The target is TusB, a subunit of a sulfurtransferase complex from Gammaproteobacteria.

Target sequence: MLHLVQSREGLAKCKAFVQSGDDVVFIGDGVICSEQFSDCRVFIQTDDAMRCGVPIGDESKYCDMAELVELVALHDQSVSWS

Starting minibinder sequence: MSFEEFIEYLPNIAPLKIDEPYDSPEEAKRFVEEAGRKAKKVRPGIKINFVEIEPSEDGEGLELPELYFKLPEGEEEVLERIRRAIEAQ

Folding the sequences together gives this model.
């Protein structure tokens, strides 16, 4: 499953449901609260990170719009947490 | 970028609004998983089904899922079949 985290409140909800092998991407204002997850790939949307002045950590990757489309296509389901 | 802006970027995406609130994110997630299974029975190989889960102001989530499906052009009738399958519960 792919999780799109849009806010700090969305992050709090999302933490209860993330499972090993899921992907997590922070988008919108959610990039401000980005953090790592055990056994999950974590991405930060490139344009949103630059807009918010958020540096990416060594264990996270930037994810531009085209890469986000590919992540969505890789998963059977995606959930946006706002 | 907002989630709505991202959805508009995706080709052939079709929104499906389900007017059925849930008391918790866990119940909403179970619904999303079941809706995905039902959609695949109607249209095998369907991908990109989203739900937007919003927090309640009272700290107890009332979740109103809006699902999004990627459908080939000219398959709008498939969306209605998926809606019926999901709402039949």
């Amino acid at each position: 499953m792919l999780h799109l985290v849009q806010s700090r409140e969305g992050l709090a909800k999302c933490k209860a449901f993330v499972q090993s092998g899921d992907d997590v991407v922070f988008i919108g204002d959610g990039v401000i609260c980005s953090e790592q997850f055990s056994d999950c790939r974590v991405f930060i949307q490139t344009d949103d990170a630059m807009r918010c002045g958020v540096p990416i950590g060594d264990e996270s990757k930037y994810c531009d719009m085209a890469e986000l489309v590919e992540l969505v296509a890789l998963h059977d389901q995606s959930v946006s947490w706002s | 970028m907002s989630f709505e802006e991202f959805i508009e970027y995706l080709p052939n995406i079709a929104p499906l609004k389900i007017d059925e609130p849930y008391d918790s994110p866990e119940e909403a997630k179970r619904f999303v998983e079941e809706a995905g299974r039902k959609a695949k029975k109607v249209r095998p190989g369907i991908k990109i089904n989203f739900v937007e889960i919003e927090p309640s102001e009272d700290g107890e989530g009332l979740e109103l899922p809006e699902l999004y499906f990627k459908l080939p052009e000219g398959e709008e009738e498939v969306l209605e079949r998926i809606r019926r399958a999901i709402e039949a519960q």

All structures and binding outcomes here are computed, and none has been measured experimentally.

## Variant 1: L10P/I53V

Binder Leu10 rests against target Val69, while binder Ile53 contacts target Val79 and Trp81 and pairs its backbone with Ser80. The variant is predicted to bind worse, so the starting design remains the baseline. No reliable binding mode emerges. Proline may distort the loop, or the shorter valine may leave a gap.

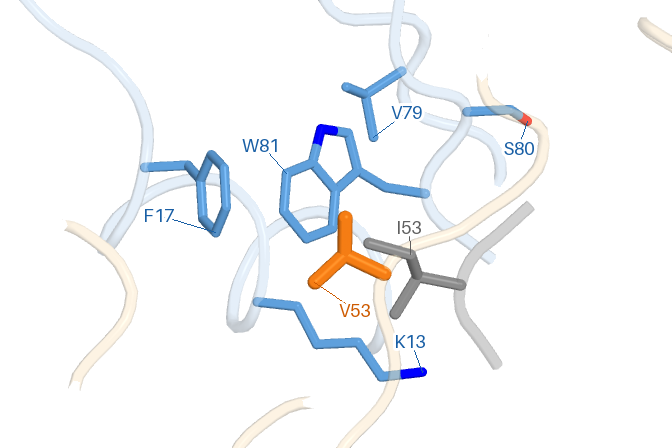
I53V beside target Val79, Ser80 and Trp81, with the old side chain gray, the new one orange and target residues blue. Only one of the repeated predictions is pictured each time, with dashes for its possible hydrogen bonds; a bond that most other predictions lack is treated as absent in the text.

## Variant 2: F6L/N49R

Phe6, in the binder's first helix, lies against target Leu4, Met65, Leu68, Val69 and Val72. Binder Asn49 pairs its strand backbone with target Ser78. This variant comes out ahead in the prediction and becomes the baseline.

Leu6 keeps to target Met65, Leu68 and Val72. Arg49 retains the pairing and adds hydrogen bonds to the target backbone at Val72, His75 and Asp76. Its long side chain, rich in donors, probably suits the carbonyls at this helix end, though either replacement could contribute.

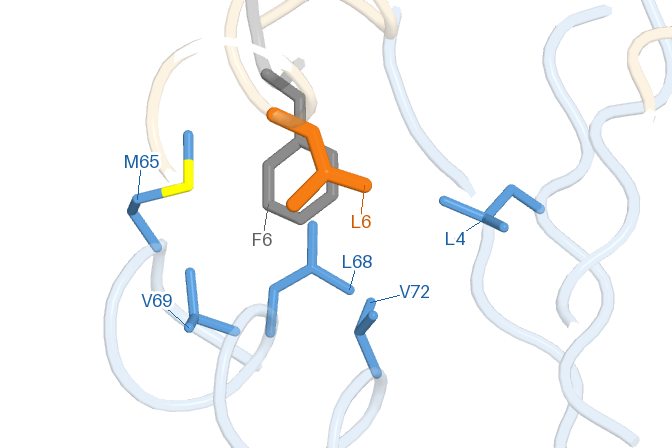
F6L among target Leu4, Met65, Leu68, Val69 and Val72.

## Variant 3: L6R/F50Y

Binder Leu6 touches target Met65, Leu68 and Val72, and binder Phe50 touches Val72 and Ser78. The pair is computed to be strongly unfavorable and is dropped. The model cannot place the binder with confidence, perhaps because a charge and a hydroxyl are costly to bury on this largely nonpolar surface.

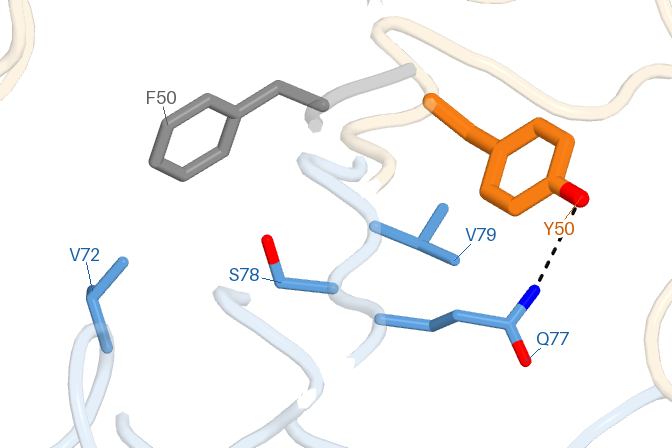
F50Y near target Val72, Ser78 and Val79.

## Variant 4: P25I/I53Q

Pro25, in the binder's second helix, meets target Phe17. Binder Ile53 covers target Val79 and Trp81, with backbone bonds to Ser80 and Ser82. The variant is expected to be a much weaker binder, and the baseline stands. No dependable complex is modelled. Glutamine's polar amide may suit Trp81 poorly, but isoleucine could also crowd position 25.

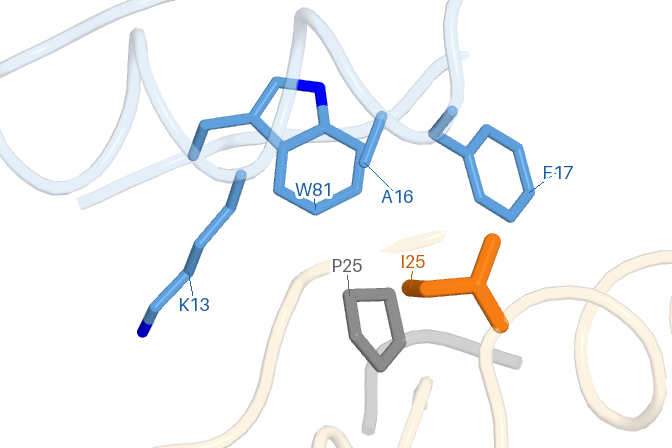
P25I near target Lys13, Phe17 and Trp81.

## Variant 5: L6Y/L62F

Binder Leu6 sits on the target helix bearing Met65, Leu68 and Val72, whereas loop residue Leu62 has no lasting target contact. These replacements are expected to hurt greatly and are discarded. The binder's placement becomes uncertain. Tyrosine may be too bulky and polar for the site, although Phe62 could also disturb the binder's fold.

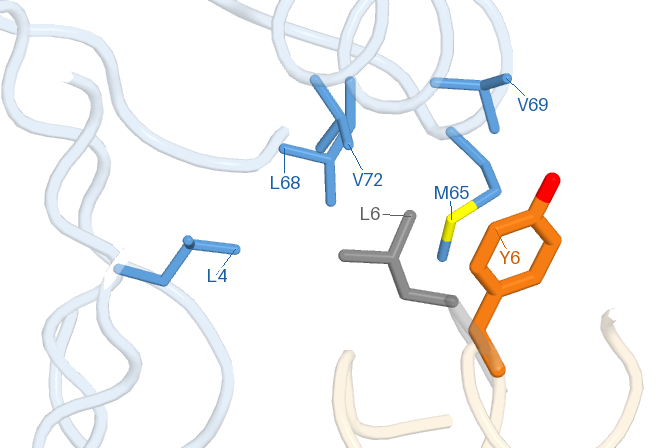
L6Y facing target Met65, Leu68 and Val72.

## Variant 6: Y9M/I53Q

Binder Tyr9 leans on target Met65 and Val69, and binder Ile53 on Val79 and Trp81. The variant falls far behind in the prediction and is not kept. Again there is no trustworthy binding mode. Sharing this result with variant 4 casts suspicion on Gln53, without clearing Met9.

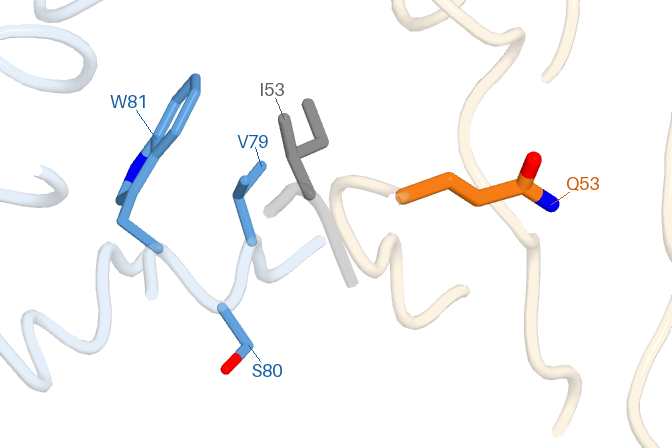
I53Q beside target Val79, Ser80 and Trp81.

## Variant 7: P25V/E52S

Binder Pro25 contacts target Phe17, while binder Glu52 lies against Ser80 and hydrogen-bonds to Ser82. The variant is predicted to bind much better and is the new baseline.

Val25 reaches target Lys13 and Trp81 as well as Phe17, whereas Ser52 only grazes Ser80. A compact hydrophobic side chain plausibly fits this aromatic patch well. Removing the glutamate may also help, and the two effects cannot be separated.

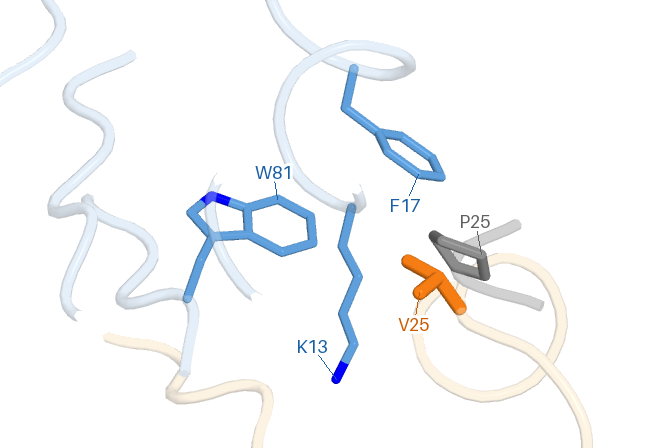
P25V against target Lys13, Phe17 and Trp81.

## Variant 8: S2N/Y9E

Binder Ser2 brushes target Gln6 and Ile27, and binder Tyr9 rests on Met65. The combination is computed to be highly unfavorable, leaving the baseline unchanged.

Asn2 makes no persistent contact, and neighboring Met1 loses its backbone bond to target Gly28. Glu9 touches target Met65 and Val69, but a carboxylate is probably a poor cover for these hydrophobic residues.

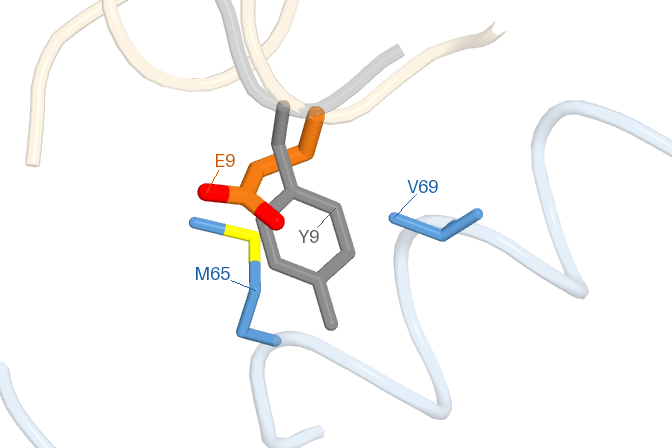
Y9E beside target Met65 and Val69.

## Variant 9: K29M/L62G

Binder Lys29 lies against target Phe17, and binder Leu62 has no regular partner on the target. The variant is expected to be a stronger binder, and both replacements carry forward.

Met29 contacts both Phe17 and Trp81, suggesting that a flexible, uncharged chain suits these rings. Elsewhere, binder Lys47 gains a salt bridge to target Asp76. Gly62 still makes no steady contact, so any contribution from it is likely indirect.

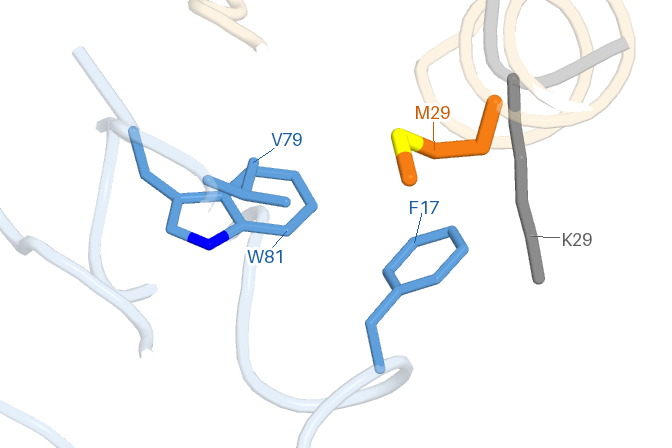
K29M near target Phe17, Val79 and Trp81.

## Variant 10: M29K/R49N

Both positions return to their starting residues. Binder Met29 spans target Phe17 and Trp81, while binder Arg49 bonds to the backbone of Val72, His75 and Asp76. The variant is predicted to bind far worse and is set aside.

Lys29 loses Trp81, and Asn49 keeps only a backbone bond to target Ser78. This supports the value of the contacts gained earlier, without showing which loss matters more.

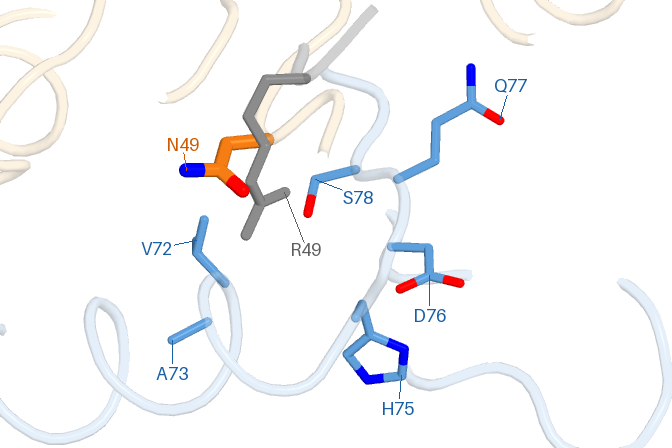
R49N near target Val72, His75, Asp76 and Ser78.

## Variant 11: R49L/G62A

Binder Arg49 touches target Val72 and bonds to the backbone around it, while binder Gly62 has no stable target contact. The prediction puts this variant far behind the baseline, which stays.

Leu49 preserves the strand pairing with target Ser78, but its side chain cannot donate hydrogen bonds, a likely cause of the decline. The salt bridge from binder Lys47 to target Asp76 also disappears. Ala62 gains no contact.

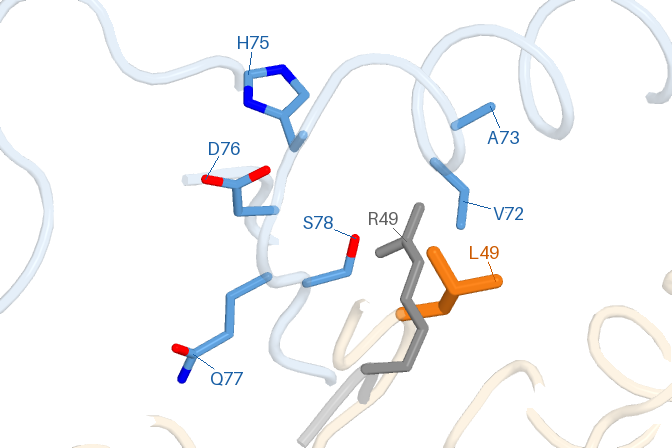
R49L near target Val72, His75, Asp76 and Ser78.

## Variant 12: I53L/P55V

Binder Ile53 contacts target Trp81 and pairs with Ser80 and Ser82, and binder Pro55 rests on Ser82. The replacements are expected to hurt substantially and are not retained.

Leu53 keeps the same partners, Val55 just skims target Lys13 and Ser82, and binder Met29 loses Trp81. These modest shifts do not fully explain so large a drop.

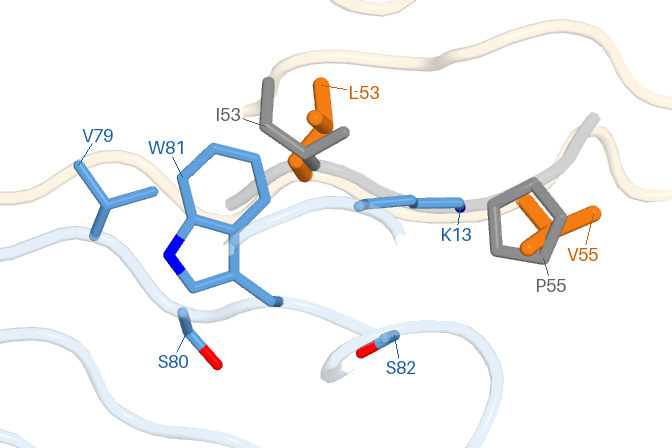
I53L/P55V alongside target Lys13, Ser80, Trp81 and Ser82.

## Variant 13: R49E/E54H

Binder Arg49 bonds to the target backbone at Val72, His75 and Asp76, while binder Glu54 lightly touches Lys13 and Ser82. The variant is expected to be a weaker binder, so the baseline holds.

His54 is as peripheral as the glutamate was. Glu49 still contacts target Val72 and pairs with Ser78, but its carboxylate cannot donate to carbonyls, which probably accounts for the loss. Binder Lys47 also gives up its salt bridge.

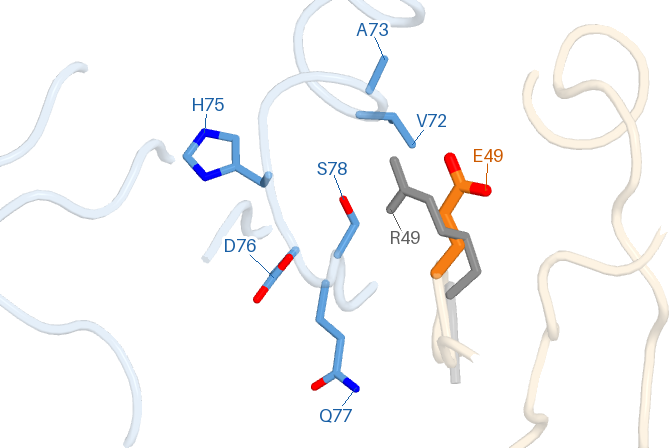
R49E near target Val72, His75, Asp76 and Ser78.

## Variant 14: L6F/R49E

In the current baseline, binder Leu6 touches target Leu68, and binder Arg49 holds the backbone around His75. This pair is computed to be unfavorable and is dropped.

Phe6 spreads across target Met65, Leu68, Val69 and Val72, yet binder Met1 loses its bond to Gly28. The broader coverage apparently cannot offset the missing arginine hydrogen bonds. Because Glu49 also appears in variant 13, phenylalanine need not be the cause.

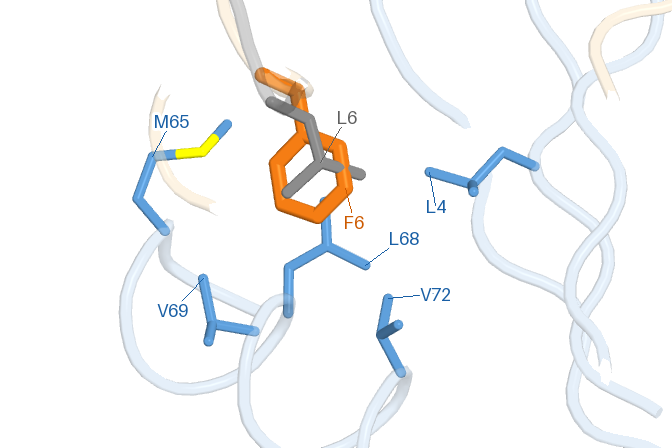
L6F among target Met65, Leu68, Val69 and Val72.

## Variant 15: S2D/L6W

Binder Ser2 sits at the edge of target Gln6 and Ile27, and binder Leu6 meets Leu68. The variant is predicted to bind worse and is not adopted.

Asp2 has no consistent partner, and Trp6 contacts target Met65 instead of Leu68. Binder Met1 loses target Ile27 and Gly28, and Leu10 loses Val69. The large indole may displace the first helix, though Asp2 could also unsettle the N-terminus.

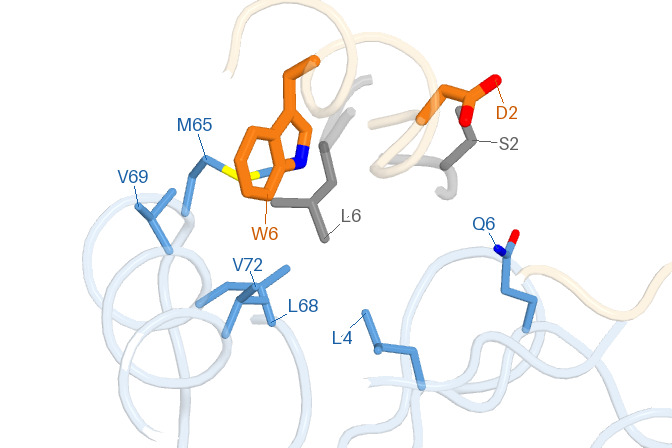
L6W/S2D near target Gln6, Met65, Leu68 and Val69.

## Variant 16: R49Y/F50H

Binder Arg49 bonds to the backbone of target Val72, His75 and Asp76, while binder Phe50 lies against Val72 and Ser78. The variant comes out far behind in the prediction, and the baseline is kept.

Tyr49 retains the Val72 bond but not those to His75 and Asp76. His50 hydrogen-bonds to target Ser78 and Ser80 and touches Val79, but leaves Val72. These new polar contacts seem unable to replace arginine's reach and phenylalanine's hydrophobic cover.

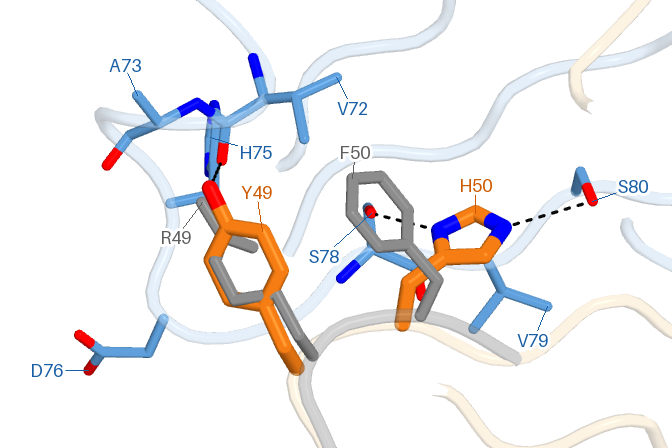
R49Y/F50H near target Val72, His75, Asp76, Ser78 and Ser80.

## The resulting design

The best design is variant 9, which carries F6L/P25V/K29M/N49R/E52S/L62G. It has a confidently modelled interface and is predicted to bind far better than the start.

Final sequence: MSFEELIEYLPNIAPLKIDEPYDSVEEAMRFVEEAGRKAKKVRPGIKIRFVSIEPSEDGEGGELPELYFKLPEGEEEVLERIRRAIEAQ

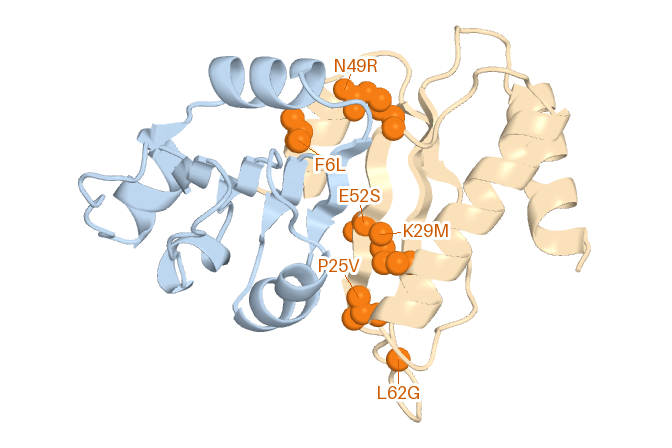
The final complex, with the target pale blue, the binder pale orange and side chains that differ from the start as orange spheres.

The predictions favor a binder strand that pairs with target Ser78, Ser80 and Ser82 through positions 49, 51 and 53. Arginine is preferred at binder position 49, where it reaches the target backbone at Val72, His75 and Asp76. Variants with asparagine, leucine, glutamate or tyrosine there all fare worse.

Hydrophobic side chains are favored on either side of this strand. Binder Val25, Met29 and Ile53 cover the target patch around Phe17 and Trp81, while Met1, Leu6, Tyr9, Leu10 and Phe50 cover the helix from Met65 to Val72.

The computed results argue against charged side chains at binder positions 6 and 9, tyrosine or tryptophan at 6, and more polar residues at 50 and 53. Since every replacement is tested alongside another, these preferences remain inferences.